# Substitutions in a nanobody against a polyketide cyclase

The target was a polyketide cyclase from Sphingomonadales.

Target sequence: MVEETVFAAPISQLRIWSLLSDLPTYRQWHPHYRFMRRCQKGCHAQMSRLFFNWRRIRMWVKIESEEKPRVFGWTSKLSSLCRINERYVIVPTQGGADIQHIVEFKGVLGEIAGRLSRREIREEMAQQDAALLKALKKQTLRPPRGKGQLKLVPASTRRRTND

Starting nanobody, numbered sequentially along the chain: QVQLQESGGGLVQAGGSLRLSCAASGNIDNIILTGWYRQAPGKEREFVAGIFVGGLIVYADSVKGRFTISRDNAKNTVYLQMNSLKPEDTAVYYCAVELPDESDYPGPARYWGQGTQVTVSS

Structure prediction before any mutation:
């Protein structure tokens, strides 16, 4: 199941990507997500997510930034049966950029859970899109923050398959 | 750590009903999914019904309309009401919970109950 929105911003592609990738600032502008910590090695970060104004849950997400400055996103394993990919695709325009916000539900239960929650997902995405636009318009000369502003978590001493 | 205690299994005639219970204790504040699974002899364990955080309920197609999952938050207990039981519902039924990975690495952690036998005779 895929849910998506498209909206325009009077801000350059690179500046939009820079705000989206500045994980420490999410607590300042994002209505539902906070980033708490990041692994020293690899591409994982700990997200604190508010679900439908109900309950805040901490989870690890895989940051996906392979297509800088065009695409930024992450993948959450909500459960062993439900994965959520969330990403922004940024396309330059004469007046700034178009932003495509995409939320994709995968896994045995992901397709069903996404369909049953479609209205709540749309409401959350609308709030997130409005907050992103507001943050982009406010951010004109603010220097970008470095990756070291999140608490870094050293490589685990436990066995792993994706190190 | 989460501990799960299942109860309510047994022997029942086809067309009958049973109610399974799963009581959870321990570090339960971060549960994302509470679910019922079943495993028939010689088959893989399959999803039956679950409650996601926020109250979303999901059923497998094979049980939709016959089984009802519910939650008593005060008792930290999840129930599976099984109606119109068929011989093909015969299995060991397991309660499971999934939490965000408690380690510094990605992936949900899953904890299982010991299972309760459900036998449906024709």
């Amino acid at each position: 199941m895929v849910e998506e929105t498209v909206f325009a911003a009077p801000i350059s592609q690179l500046r939009i990507w820079s705000l989206l990738s500045d994980l420490p600032t999410y607590r300042q502008w994002h209505p539902h997500y906070r980033f708490m910590r990041r692994c020293q090695k690899g591409c994982h970060a700990q997200m604190s997510r508010l679900f439908f104004n109900w309950r805040r849950i901490r989870m690890w997400v895989k940051i996906e930034s392979e297509e800088k400055p065009r695409v930024f996103g992450w993948t959450s394993k909500l459960s062993s049966l439900c994965r959520i990919n969330e990403r922004y695709v940024i396309v330059p325009t004469q007046g700034g950029a178009d932003i495509q916000h995409i939320v994709e539900f995968k896994g045995v239960l992901g397709e069903i859970a996404g369909r049953l929650s479609r209205r709540e997902i749309r409401e959350e995405m609308a709030q997130q899109d409005a907050a992103l636009l507001k943050a982009l318009k406010k951010q004109t000369l603010r220097p970008p923050r470095g990756k070291g502003q999140l608490k870094l978590v050293p490589a685990s001493t436990r066995r792993r398959t994706n190190d | 750590q989460v501990q799960l205690q299942e109860s309510g299994g047994g022997l029942v005639q086809a067309g009958g009903s049973l109610r399974l219970s799963c009581a959870a204790s321990g570090n339960i504040d971060n549960i994302i999914l509470t679910g019922w699974y079943r495993q028939a002899p010689g088959k893989e364990r399959e999803f039956v019904a679950g409650i996601f955080v926020g109250g979303l309920i999901v059923y497998a197609d094979s049980v939709k309309g016959r089984f009802t999952i519910s939650r008593d938050n005060a008792k930290n207990t999840v129930y599976l009401q099984m109606n119109s039981l068929k011989p093909e519902d015969t299995a060991v039924y397991y309660c499971a919970v999934e939490l965000p990975d408690e380690s510094d690495y990605p992936g949900p952690a899953r904890y299982w109950g010991q299972g309760t036998q459900v036998t449906v005779s024709s």

All structures and binding outcomes here were computed, and none was measured in an experiment.

## 1. I32M and E98L

Combining I32M in CDR1 with E98L in CDR3 was predicted to be deleterious. I32 had rested against the target's I57 and L78, while E98 had touched target S79 and hydrogen-bonded to S80. The mutant could not be placed reliably, and neither substitution could be blamed alone.

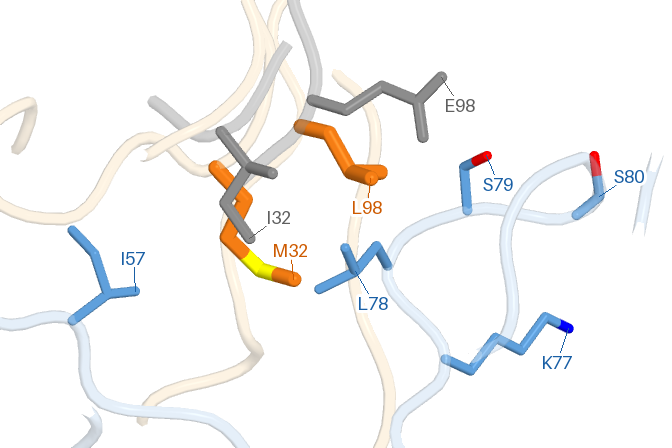
I32M and E98L, with old side chains gray, new ones orange, and target I57, L78, S79 and S80 blue. The close-ups each come from a single predicted structure, whose polar contacts are dashed; only those that persist from model to model count as bonds in the text.

## 2. S103Q

S103Q, in CDR3, scored level with the starting design. The serine had hydrogen-bonded to target R158 and, through its backbone, to W60, whereas glutamine only grazed W60. Those bonds seemed dispensable, although a new contact between binder A109 and target R160 may have compensated.

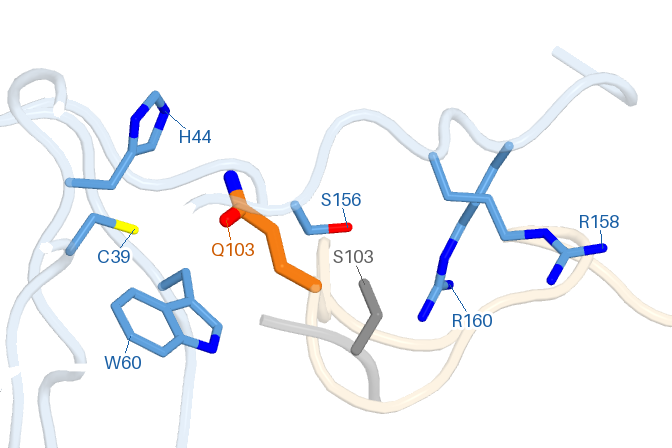
S103Q with target W60, R158 and R160.

## 3. L33A

With L33A in CDR1, the nanobody was less likely to bind, by the model. Leucine had leaned on target S79, and the alanine mutant had no dependable pose. A methyl group was perhaps too small to fill that space or support the neighboring loops.

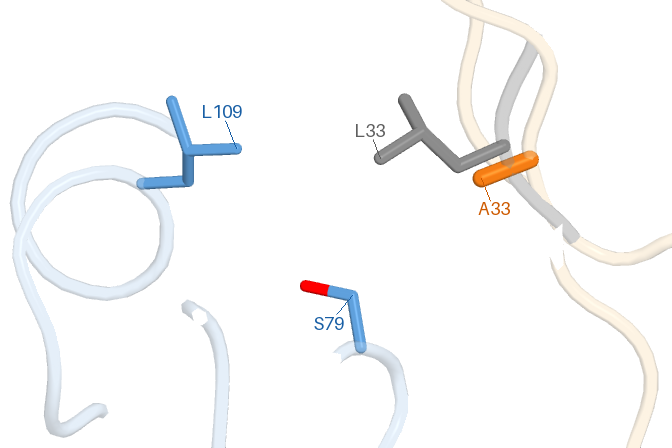
L33A with target S79 and L109.

## 4. G107S

The CDR3 substitution G107S was predicted to be neutral. Glycine had only brushed target K77, and serine found no lasting partner, so its hydroxyl apparently added little.

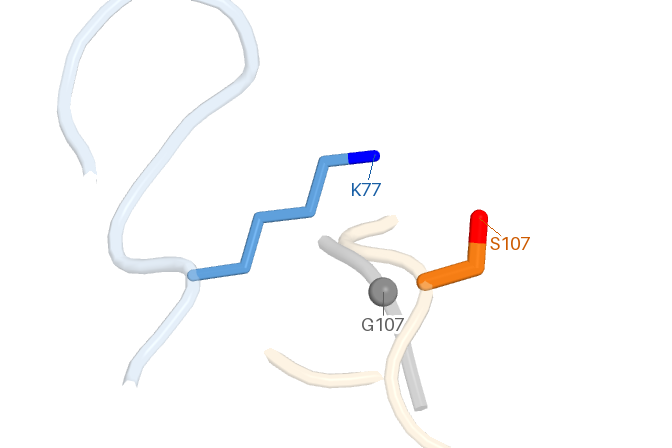
G107S beside target K77.

## 5. Y105G and R110H

Y105G and R110H, both in CDR3, together scored about the same as the start. Position 105 exchanged packing against target R160 for a backbone hydrogen bond to W60, while position 110 lost its bond to target S80. The nanobody shifted, and new contacts, including binder P106 against target C39, may have offset the losses.

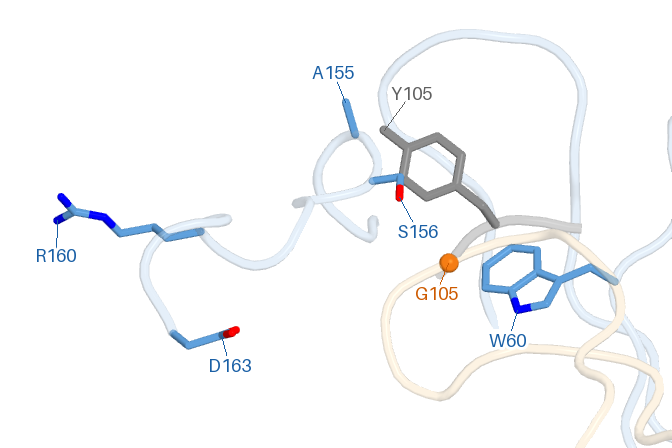
Y105G with target W60 and R160.

## 6. D29N and G107L

Pairing D29N in CDR1 with G107L in CDR3 left the prediction essentially unchanged. Position 29 lost its backbone hydrogen bond to target R55, while the new leucine reached target R158. Either the effects cancelled or neither mattered much.

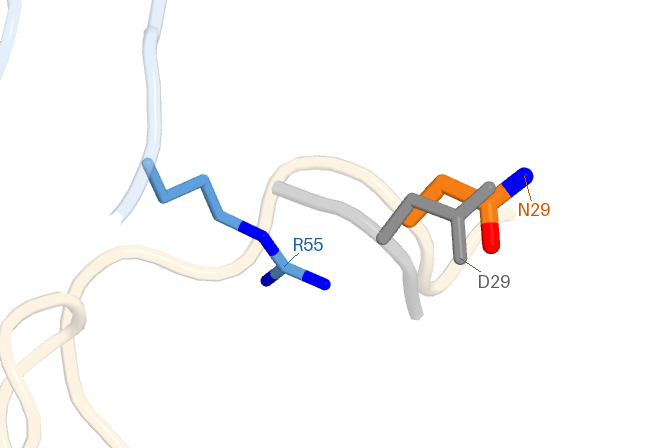
D29N beside target R55.

## 7. E98L

On its own, E98L scored below the starting design. Leucine's side chain could not replace glutamate's hydrogen bonds to target S80, and no reliable pose emerged. This substitution was thus harmful even without I32M, suggesting that the serine-lined patch preferred a polar partner.

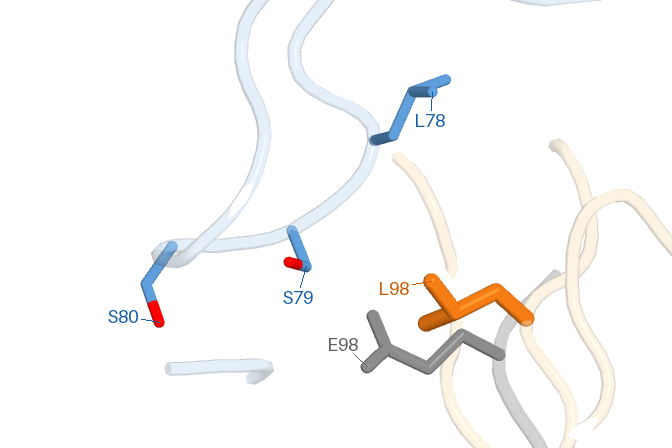
E98L with target L78, S79 and S80.

## 8. L33F

L33F was predicted to be neutral, so the start remained the running best. Phenylalanine kept the contact with target S79 and reached L109, which binder F52 relinquished. Together with the alanine result, this suggested that position 33 needed hydrophobic bulk, and that leucine supplied enough.

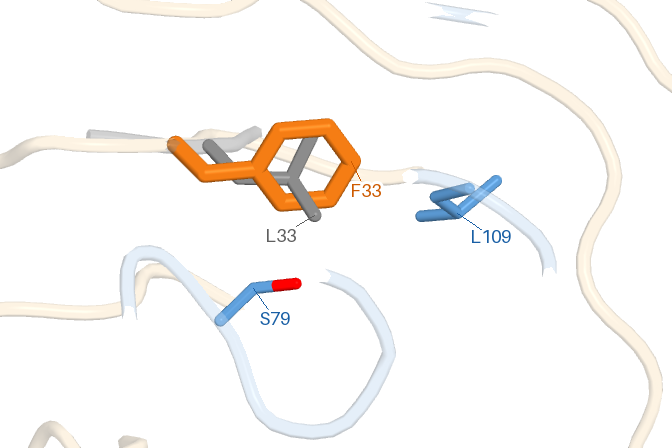
L33F with target S79 and L109.

## 9. V53W and P100N

The mutant carrying V53W in CDR2 and P100N in CDR3 scored far above the start and became the running best. Tryptophan retained valine's contacts with target F51, R55 and I57, added W54, and hydrogen-bonded to the R55 backbone. Asparagine gave up proline's contact with target I57, stayed against M59, and bonded to the R58 backbone.

Binder F52 and L56 also closed onto target W54, although binder E98 lost its hydrogen bonds to S80. A larger aromatic cluster and new partners for the target's backbone plausibly explained the gain, but neither substitution was tested alone.

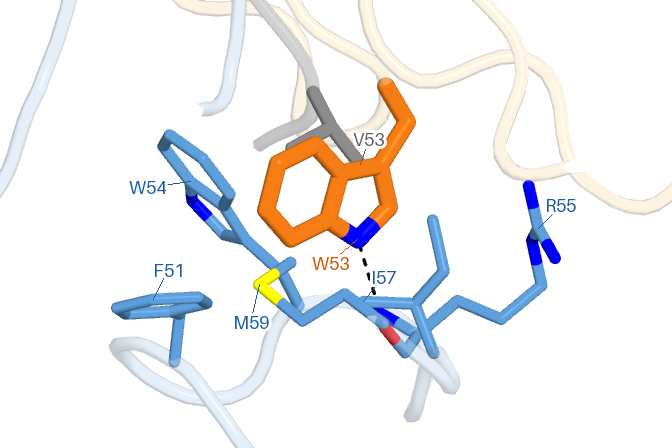
V53W with target F51, W54, R55 and I57.

## 10. E102L and Y105K

Adding E102L and Y105K in CDR3 was predicted to be neutral, and neither was kept. Glutamate had skimmed target R37, Q46 and R58, whereas leucine lay against R58 and bonded through its backbone to R37. Lysine, like the tyrosine in the running best, scarcely reached target W60.

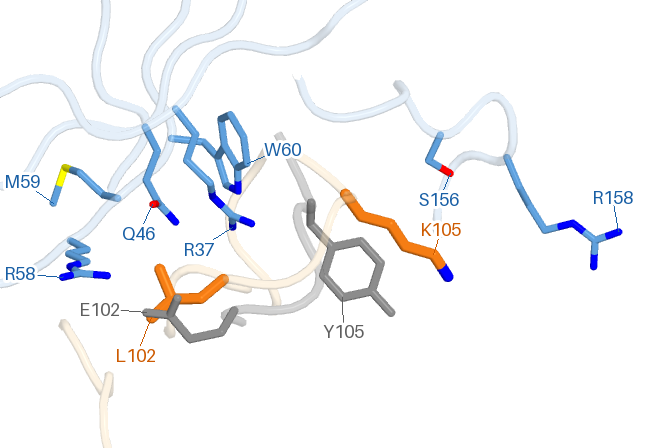
E102L and Y105K with target R37, Q46, R58 and W60.

## 11. E98L

Repeated on the new background, E98L scored far below the running best. Leucine contacted target L78 instead of S79. Farther away, binder W53 lost its bond to the target's R55 backbone and its packing against I57. Glutamate's bonds to S80 were already gone, so their loss could not explain this result. Perhaps E98 also helped hold the binding loops in register.

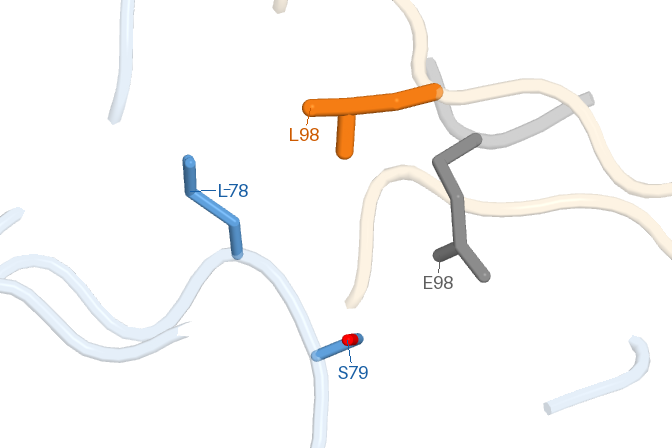
E98L with target L78 and S79.

## 12. E98W and R110H

E98W with R110H made the nanobody far less likely to bind, by the model. Tryptophan covered target L78 as well as S79, and histidine traded arginine's bond to target S80 for contact with D163. The pose moved, separating binder W53 from target R55. Bulk at position 98 was a plausible cause, though R110H may have contributed.

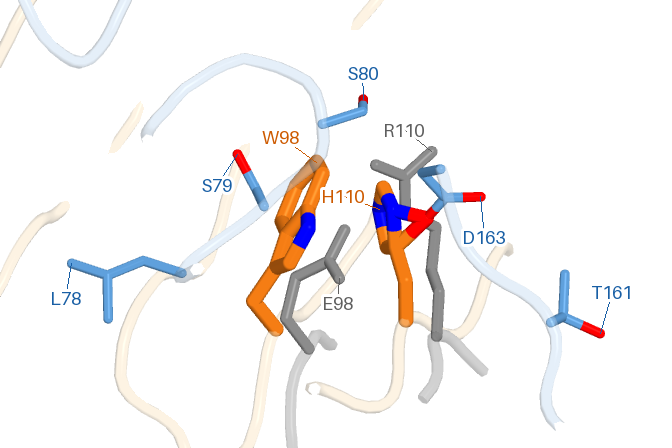
E98W and R110H with target L78, S79, S80 and D163.

## 13. N30H

N30H, in CDR1, scored on a par with the running best and was not retained. Neither side chain engaged the target consistently, which probably explained the indifference.

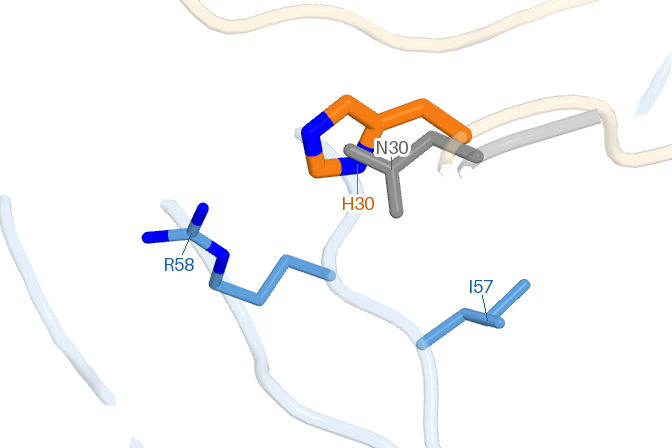
N30H with target I57 and R58.

## 14. D104S

In CDR3, D104S was predicted to be beneficial, and it joined V53W and P100N in the running best. Aspartate had made only glancing contact with target W60, and serine did little more with W60 and R159. Next door, however, binder Y105 gained packing and a hydrogen bond with target H44. The smaller, uncharged residue may have let the loop settle differently.

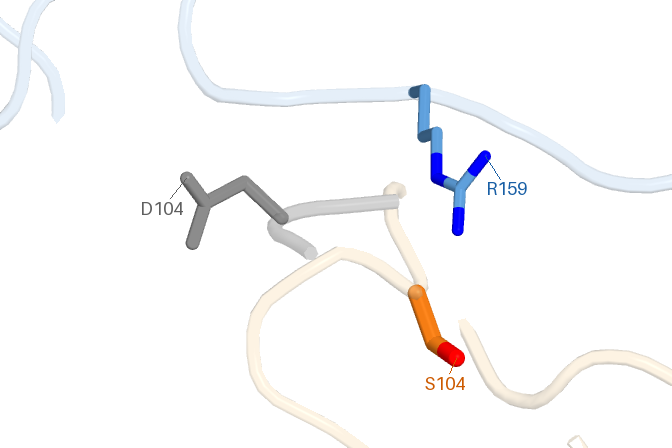
D104S near target R159, with the old binder laid onto the new pose.

## 15. G54N and R110A

Together, G54N in CDR2 and R110A in CDR3 scored below the running best. Asparagine touched target F51 and W54 but lacked glycine's backbone bond to W54, and binder F52, W53 and L56 all lost contact with that tryptophan. Alanine, meanwhile, removed the bond to target S80. Crowding of the aromatic cluster, the missing arginine, or both could have been responsible.

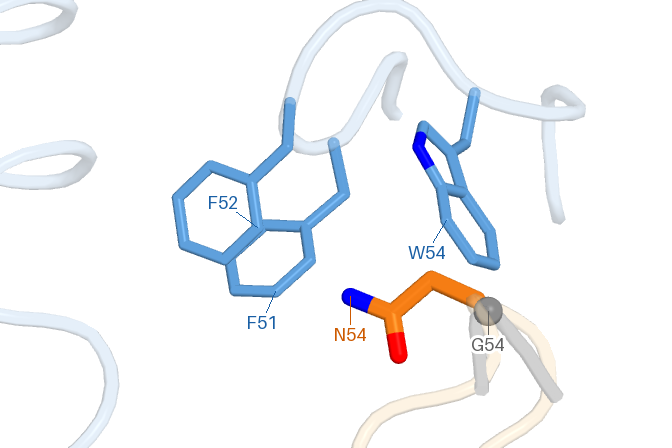
G54N with the target's F51, F52 and W54.

## 16. Y105P

Y105P made the nanobody more likely to bind, by the model, and was kept. Proline preserved tyrosine's packing against target C39, H44 and W60, but gave up contact with R158 and hydrogen bonds to H44 and R159. Elsewhere, binder L33 and F52 reached target L109, and F52 also met target C82. The local contacts did not explain the gain, though proline may have stiffened CDR3 in a favorable shape.

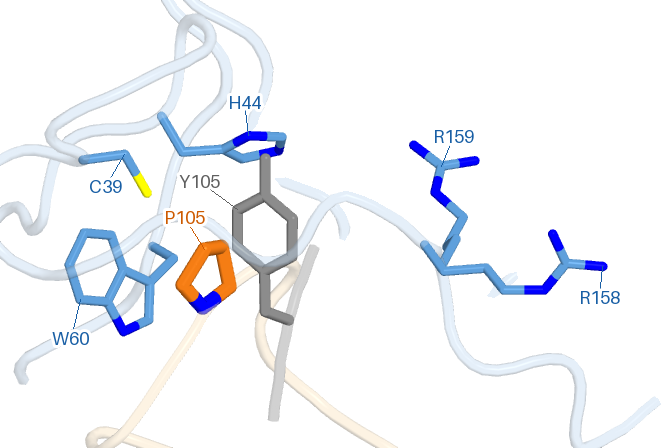
Y105P with target C39, H44, W60, R158 and R159.

## What the predictions favored

The overall best design carried V53W, P100N, D104S and Y105P. It scored far above the start, with a confidently modelled interface.

Its sequence: QVQLQESGGGLVQAGGSLRLSCAASGNIDNIILTGWYRQAPGKEREFVAGIFWGGLIVYADSVKGRFTISRDNAKNTVYLQMNSLKPEDTAVYYCAVELNDESSPPGPARYWGQGTQVTVSS

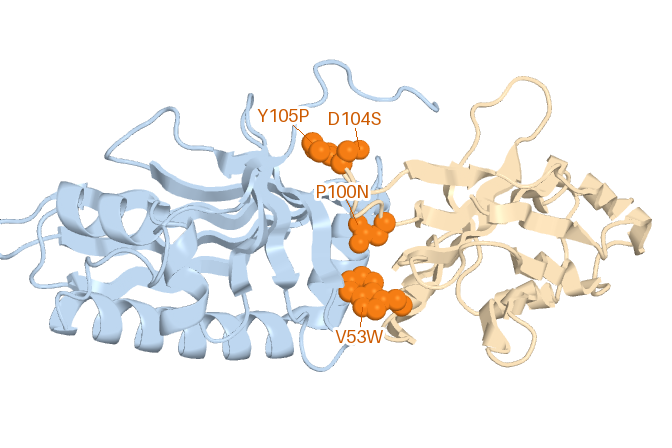
The whole complex, with the target pale blue, the binder pale orange and the substituted side chains as orange spheres.

The predictions favored an aromatic, hydrophobic CDR2, with binder F52, W53 and L56 gathered around target W54, and binder V58 against the helix bearing target I112 and A113. Leucine at binder position 33 and framework F47 covered target L109.

In CDR3, they favored glutamate at 98 beside target S79, asparagine at 100 bonding to the target's R58 backbone (tested only alongside W53), a small serine at 104, and proline at 105 against target C39, H44 and W60. Binder E102 contributed backbone hydrogen bonds, and R110 bonded to target S80.

The changes tried at binder positions 29, 30, 103 and 107 made little difference. The substitutions to avoid, by the model, were a hydrophobic residue at 98, alanine at 33, and G54N combined with R110A.